# Designing a minibinder against a rosid bromodomain protein

A tyrosine on one helix of the target, flanked by a valine and a leucine, offers a binder an aromatic ring to pack against. The target is a bromo domain-containing protein from rosids, and the sequence shown may be just one domain of it. Every structure and binding effect described here is a computer prediction, not a measurement.

Target sequence: MAEGCQKEIGEKRRPVVDVGTYGAEYTPATKRRRVGEVGLANILEGIVDALKDRVEVSYLFMKPVPKKEAPDYLDIIKRPMDLSTIRDKVRKMEYKDRNEFRHDMWQIAYNAHVYNDRRNPGIPPLADQLLELCDYLLMEKQESLSEAEAGI

Starting binder, 63 residues: SEELERLLRKVFKGNRAAVETAKALIAAGDREGLVRHMMKHAPEITRGDGARVIQLHKQINAQ

Co-folded model of the target and the binder:
């Protein structure tokens, strides 16, 4: 007597193929990876937008530090980071998970401490508050982030 | 204070209306409004000066 060990596949009949994907051969795992990547990017873009809306903590970190304002900045700061650069990376789907995104957010705070500790002592606390707000938003979105990341 | 007045005059480059608006926003404890006002009327502000204005706002409104 043979027992049926066939597991039911939860997928329905396959809809229209995603014609924009590289021209490479399409597979179900590749499609799920693309959906997860788009889902993650959408959540992270929403977090960046929310950070930018909190101008009282994000104002100074929205753009790269101009060379005219700080001519020695790139001599001291080896990996510049700012919210506009992070938003571009989100839109290019360069982050594989929330931790890579958080690392760049952390980089903003690290750079602020390294450059400004004795130059502009008011800047590092604002960068810390920005990172704290980022951590709050990541926690708030943790279920949707986990769903998106599981599809990658 | 005289430091705040001097800094606001520097930041807004002698635009008296902009200085008076900033002072009113500080008196009201409106930090978001103050930052948006600086973004609109002092777009070339250095990060050091911007941080100093925010710091003074916090000091005035804490006690």

On the target, Tyr59, Val55 and Leu60 form a nonpolar patch bordered by acidic Glu56. To one side lies the loop from Lys63 to Val65, followed by Glu69; to another lie Asn120 to Ile123 and Leu126. The binder approaches with its third and fourth helices. All mutations are in the binder, and each variant is compared with the parent sequence, the best design so far.

## The two contact helices

The first variant is Arg31Glu + Val35Ile + Arg47Thr. Arg31 rests on target Glu56, and Val35 on Val55, Glu56 and Tyr59. Arg47 hydrogen-bonds to the target backbone at Leu60 and Lys63 and forms a salt bridge with Glu69. By the model, the variant is far less likely to bind, and no reliable pose emerges. Threonine is probably too short to replace arginine's bonds, and Glu31 would put like charges together.

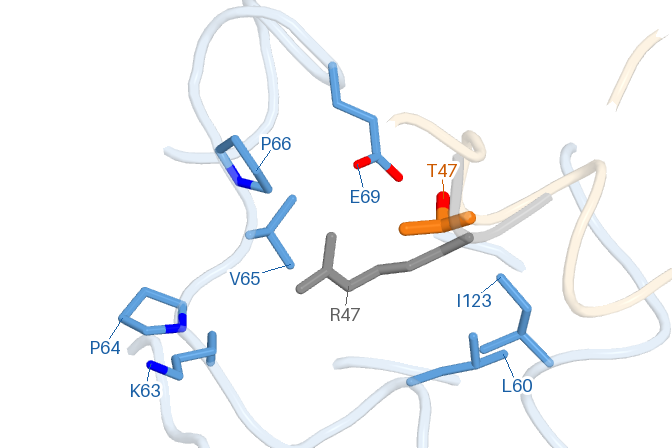
Arg47Thr, overlaid on the earlier pose near target Leu60, Lys63 and Glu69, with the old side chain gray, the new one orange and target residues blue. These views use one predicted model apiece and draw its polar contacts as dashes; the text goes by what most predictions agree on, which may be fewer bonds.

In Gly50Ala + Lys58Phe, the glycine has no steady contact and the lysine only grazes target Gln129. The pair is predicted to be strongly deleterious. Ala50 brushes target Tyr59 and Leu60, and Phe58 meets Leu126, but binder Arg47 loses its salt bridge and Met39 leaves target Met62. These losses may outweigh the gains.

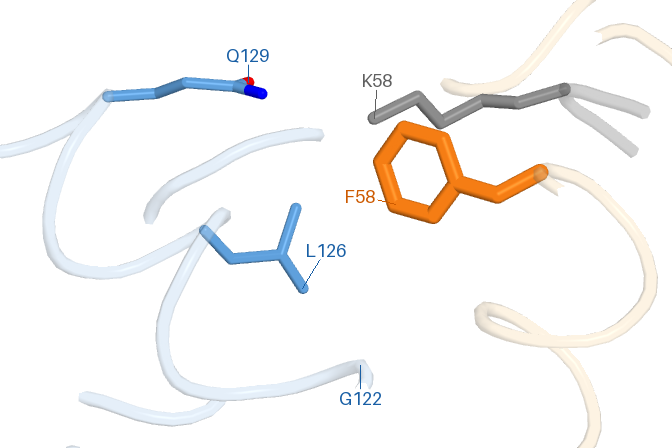
Lys58Phe beside target Gly122, Leu126 and Gln129.

Arg31Leu + Lys58Phe replaces the same lysine along with the arginine lying on target Glu56. This variant is superior by the score and becomes the parent sequence. The pose shifts: Leu31 still touches Glu56, Phe58 covers Gly122 and Leu126, and binder Ala51 and Ile54 reach target Leu60. Broader nonpolar packing is a likely reason. Because Phe58 appears in the previous variant too, its value seems to depend on its neighbors.

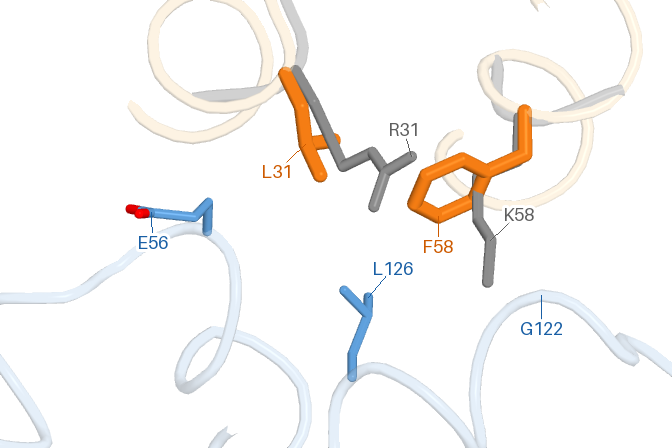
Arg31Leu and Lys58Phe near target Glu56, Gly122 and Leu126, with the old binder overlaid on the new pose.

## Around the target's Val55 and Glu56

Arg36Asn + Met39Gln alters two residues that lie against target Val55; the methionine also touches Tyr59. The predicted effect is highly damaging. Asn36 scarcely reaches Val55, while Gln39 keeps both contacts but sets a polar amide against nonpolar surface, probably a poor exchange.

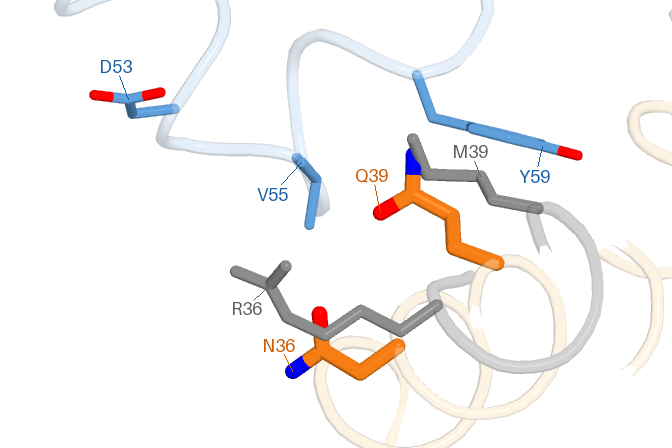
Arg36Asn and Met39Gln near target Asp53, Val55 and Tyr59.

Leu31Arg + His41Asn + Phe58Glu changes the leucine on target Glu56, a histidine with no steady contact, and the ring on Gly122 and Leu126. The score is far inferior. Arg31 hydrogen-bonds to Gln129 and the Glu56 backbone, but Glu58 finds no partner, and the pose shifts, taking binder Ala51 and Ile54 off target Leu60. New hydrogen bonds apparently cannot repay the lost packing.

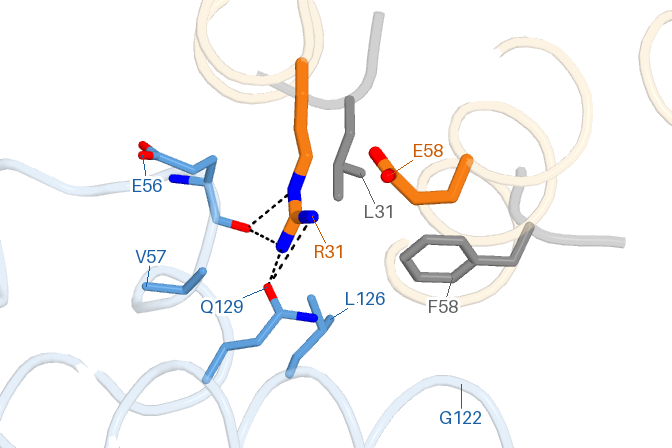
Leu31Arg and Phe58Glu near target Glu56, Leu126 and Gln129.

Leu31Val + Ile45Thr shortens the side chain on target Glu56 and changes a loop residue that skims Tyr59. Binding becomes much less likely by the model, which finds no dependable pose. Both mutations remove nonpolar surface, though neither can be singled out.

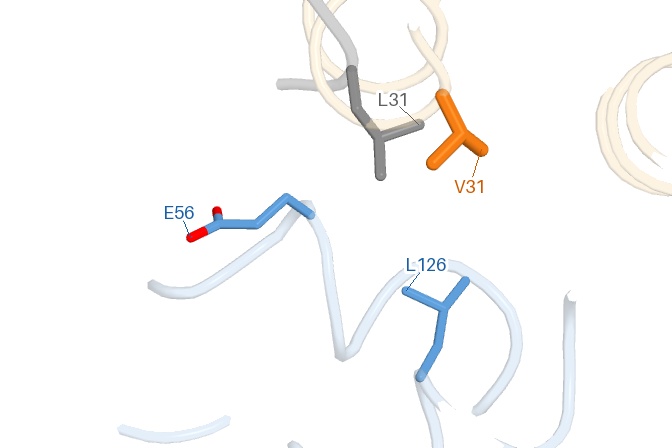
Leu31Val near target Glu56 and Leu126.

## The Tyr59 patch and its flanking loops

Arg36Trp + Ile54Phe introduces two aromatic residues. Arg36 contacts target Val55, and Ile54 nestles among Tyr59, Leu60 and Ile123. The combination is predicted to be severely deleterious, leaving the placement uncertain. A rigid ring may not fit the space that isoleucine fills.

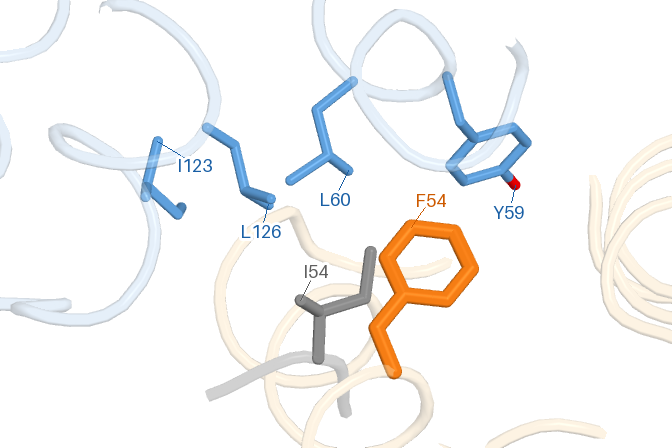
Ile54Phe among target Tyr59, Leu60, Ile123 and Leu126.

Next comes Met39Phe + Gln55Ser. Met39 lies on target Val55 and Tyr59, while binder Gln55 lies along Asn120 and Pro121 and hydrogen-bonds to the Gly122 backbone. The variant is far inferior by the score. Phe39 keeps the same partners, but Ser55 makes only a hydrogen bond to Asn120, and binder Met38 and Ile54 lose target Tyr59 and Ile123, respectively. Serine may be too short for this loop, or the ring may displace its neighbors.

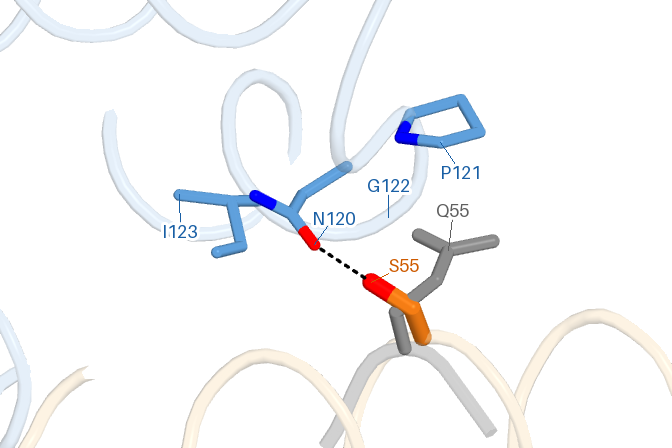
Gln55Ser beside the target's Asn120 to Ile123.

Arg47Ile + Gln55Leu replaces that glutamine and the arginine, which now touches target Val65 and bonds to the Leu60 backbone. The model makes this variant less likely to bind. Ile47 keeps Val65 and bonds to Glu69 through its own backbone, while Leu55 touches only Gly122. Neither side chain can donate a hydrogen bond, which plausibly accounts for the decline.

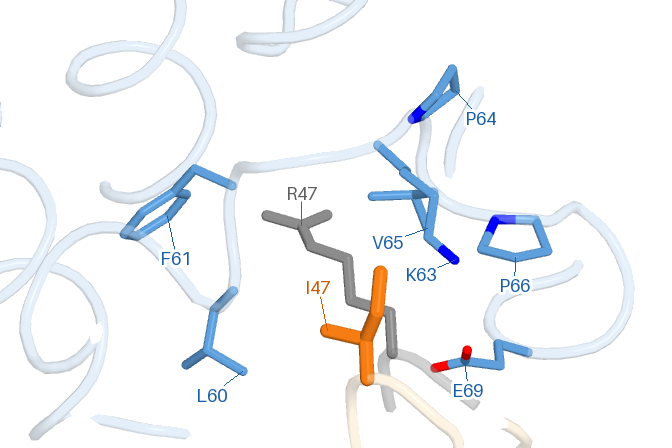
Arg47Ile near target Leu60, Val65 and Glu69.

## The binder's surface and the third helix

Lys40Glu + Gln59Glu changes two binder residues without steady target contacts. The pair is predicted to be beneficial and joins the parent sequence. Neither glutamate touches the target, although binder Arg47 gains packing on Leu60 and a backbone hydrogen bond to Glu69. The contacts do not explain how the mutations act.

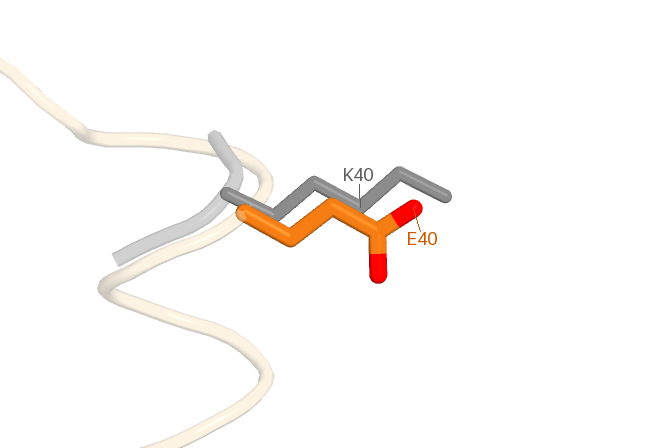
Lys40Glu, with no target residue close enough to be drawn.

In Leu31Gly + Met38Phe, the leucine rests on target Glu56 and the methionine on Tyr59. The model finds binding much less likely. Gly31 hardly touches Glu56, Phe38 stays on Tyr59, and the pose shifts so that binder Arg36 and Met39 leave target Val55, with Met39 also leaving Tyr59. A flexible glycine and a bulky ring may together unseat the helix.

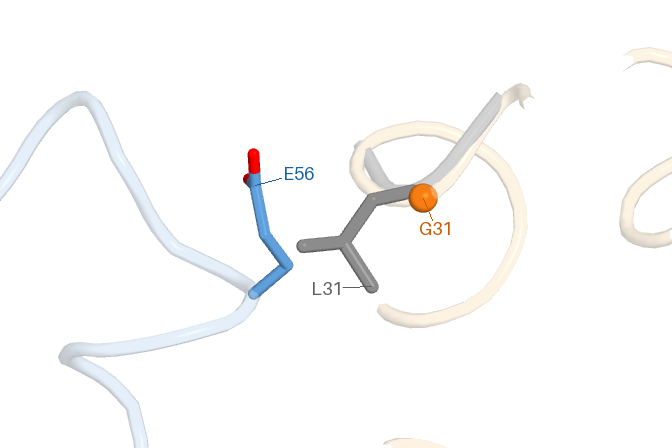
Leu31Gly near target Glu56, with the old binder overlaid on the new pose.

Glu32Tyr + Ile54Phe removes a negative charge near target Glu56 and enlarges the residue between Tyr59, Leu60 and Ile123. It is predicted to be very damaging, with no trustworthy pose. Both Phe54 variants end this way, strengthening the suspicion of crowding, although each carries a second mutation.

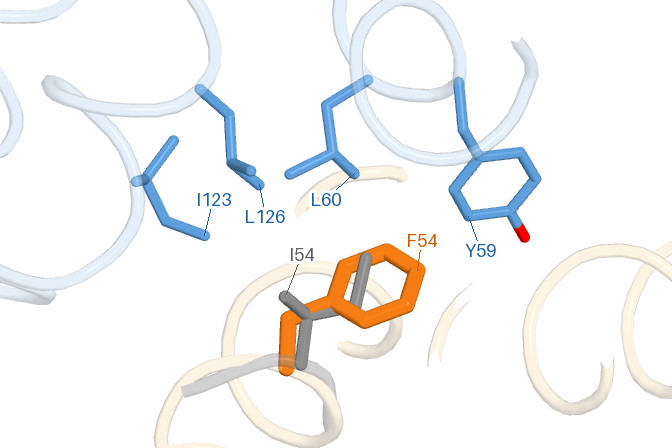
Ile54Phe, overlaid on the earlier pose among target Tyr59, Leu60 and Ile123.

Val35Ile + Ile54Met changes the same isoleucine and the valine on target Val55 and Tyr59. The result is inferior by the score. Ile35 adds a contact with Glu56, but Met54 misses Ile123, and binder Arg47 no longer packs on Leu60. Isoleucine's branched shape may suit position 54 better than a flexible chain.

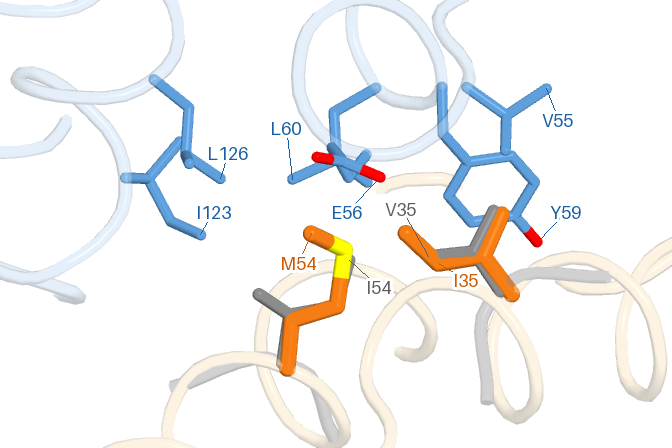
Val35Ile and Ile54Met near target Val55, Tyr59, Leu60 and Ile123.

## The loop from Leu60 to Glu69

Leu31Val + Glu32Asn + Arg47Lys alters both residues beside target Glu56 and the arginine bonded to the Leu60 and Lys63 backbone. The prediction is strongly deleterious, and no pose is convincing. Lysine keeps the charge but lacks arginine's broad hydrogen-bonding group. However, Val31 also appears in an earlier variant without a reliable pose, so the cause is ambiguous.

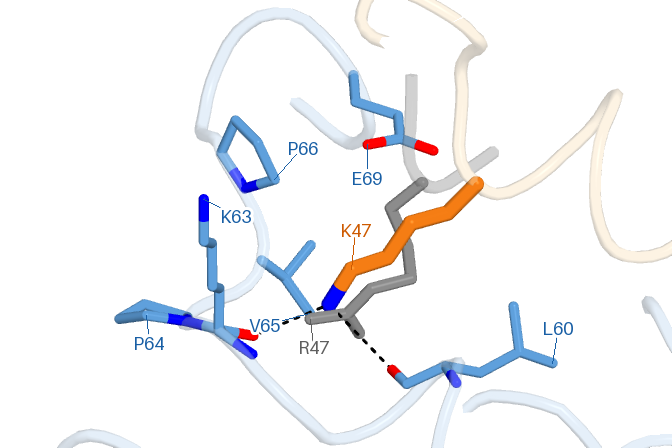
Arg47Lys near target Leu60, Lys63, Val65 and Glu69.

Glu32Lys + Arg47Tyr reverses the charge near target Glu56 and replaces the same arginine. This pair is predicted to be neutral, and the parent sequence stays. Lys32 lies against Glu56, while Tyr47 packs on Leu60, Val65 and Tyr115 and hydrogen-bonds to Asn116. Tyrosine may substitute through different partners, or the charge reversal may mask a cost.

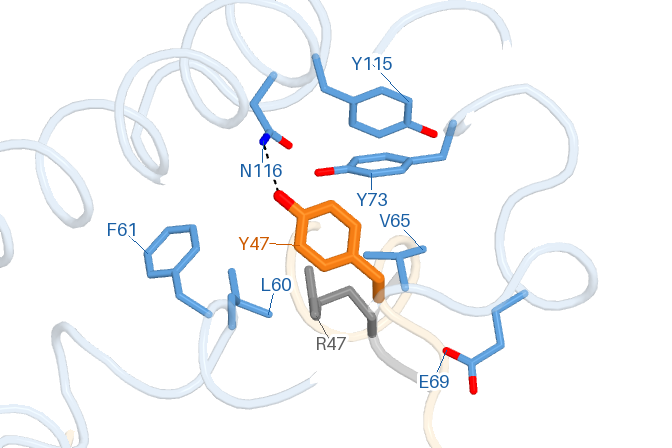
Arg47Tyr among target Leu60, Val65, Tyr115 and Asn116.

## Along the fourth helix

In Val19Ile + Gly50Ala + Arg52Lys, the valine has no steady contact, the glycine grazes target Leu60, and the arginine brushes Arg119 and Asn120. The trio is predicted to be advantageous and is carried forward. Ala50 packs on target Tyr59, and binder Arg47 adds a hydrogen bond to the Pro64 backbone; Ile19 makes no contact and Lys52 almost none. Alanine may fill a gap and steady the helix, but its poor showing in the second variant suggests that context matters.

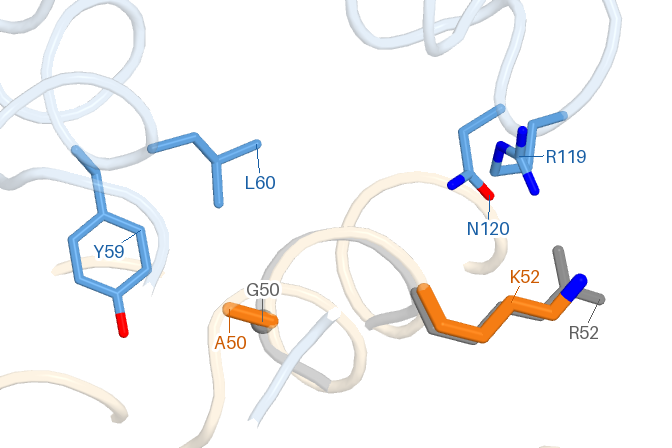
Gly50Ala and Arg52Lys near target Tyr59, Leu60, Arg119 and Asn120.

Ala50Glu + Ala51Lys puts charges where the alanines touch target Tyr59 and Leu60. By the score, the variant is far inferior. It adopts a different pose, with Glu50 near target Glu25, Tyr26 and Arg34, and Lys51 without a partner. Long, charged side chains probably cannot fit against the nonpolar patch.

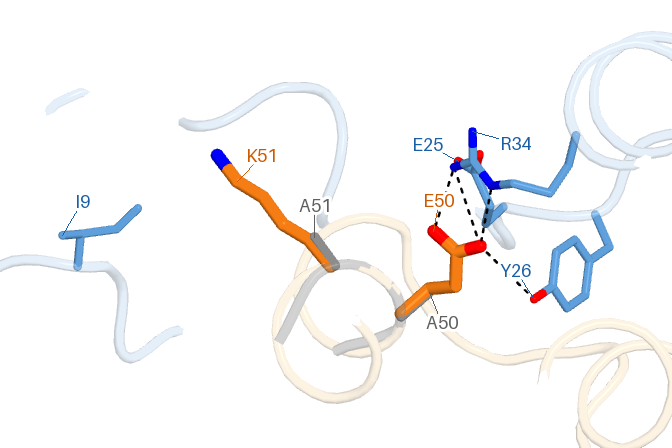
Ala50Glu and Ala51Lys with target Glu25, Tyr26 and Arg34, the old binder overlaid on the new pose.

Leu31Phe + Ala50Gly + Phe58Met changes the residues on target Glu56, Tyr59, and Gly122 and Leu126, respectively. This variant is far less likely to bind, by the model. Phe31 reaches Leu126 and Met58 keeps both partners, but Gly50 leaves Tyr59. Binder Arg47 also loses its bonds to Lys63 and Pro64, and Ile54 loses Ile123, suggesting a general loosening.

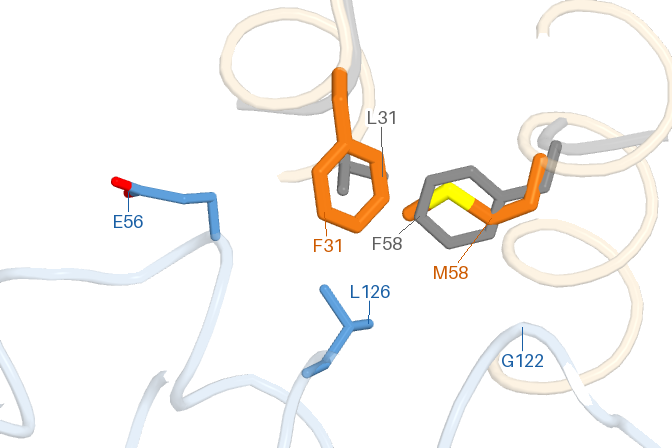
Leu31Phe and Phe58Met near target Glu56, Gly122 and Leu126.

## What the target asks of a binder

The best design carries Val19Ile + Arg31Leu + Lys40Glu + Gly50Ala + Arg52Lys + Lys58Phe + Gln59Glu. It is far superior to the start by the score, and its interface is predicted with confidence.

Final binder: SEELERLLRKVFKGNRAAIETAKALIAAGDLEGLVRHMMEHAPEITRGDAAKVIQLHFEINAQ

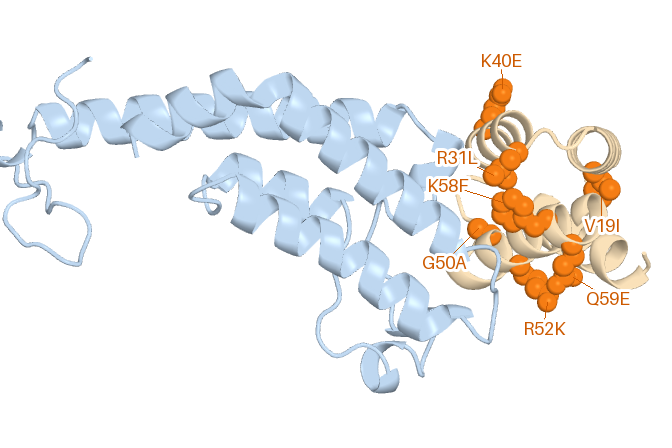
The final complex, with the target pale blue, the binder pale orange and the side chains that differ from the start shown as orange spheres.

The predictions favor close nonpolar packing around target Val55, Tyr59 and Leu60: valine at binder position 35, methionines at 38 and 39, small alanines at 50 and 51, and isoleucine at 54, which also reaches Ile123. At the edges, they favor binder Leu31 against target Glu56 and Phe58 over Gly122 and Leu126.

The target's loops appear to need long side chains that donate hydrogen bonds. Binder Arg47 engages the backbone from Leu60 to Pro64, and Gln55 that of Gly122. Tyr47 is a possible alternative, tested only alongside Lys32.

The predictions disfavor charges at binder positions 50, 51 and 58, a ring at 54, very small residues at 31, and shorter side chains that give up the loop hydrogen bonds. Since every variant combines mutations, these preferences remain inferences rather than isolated effects.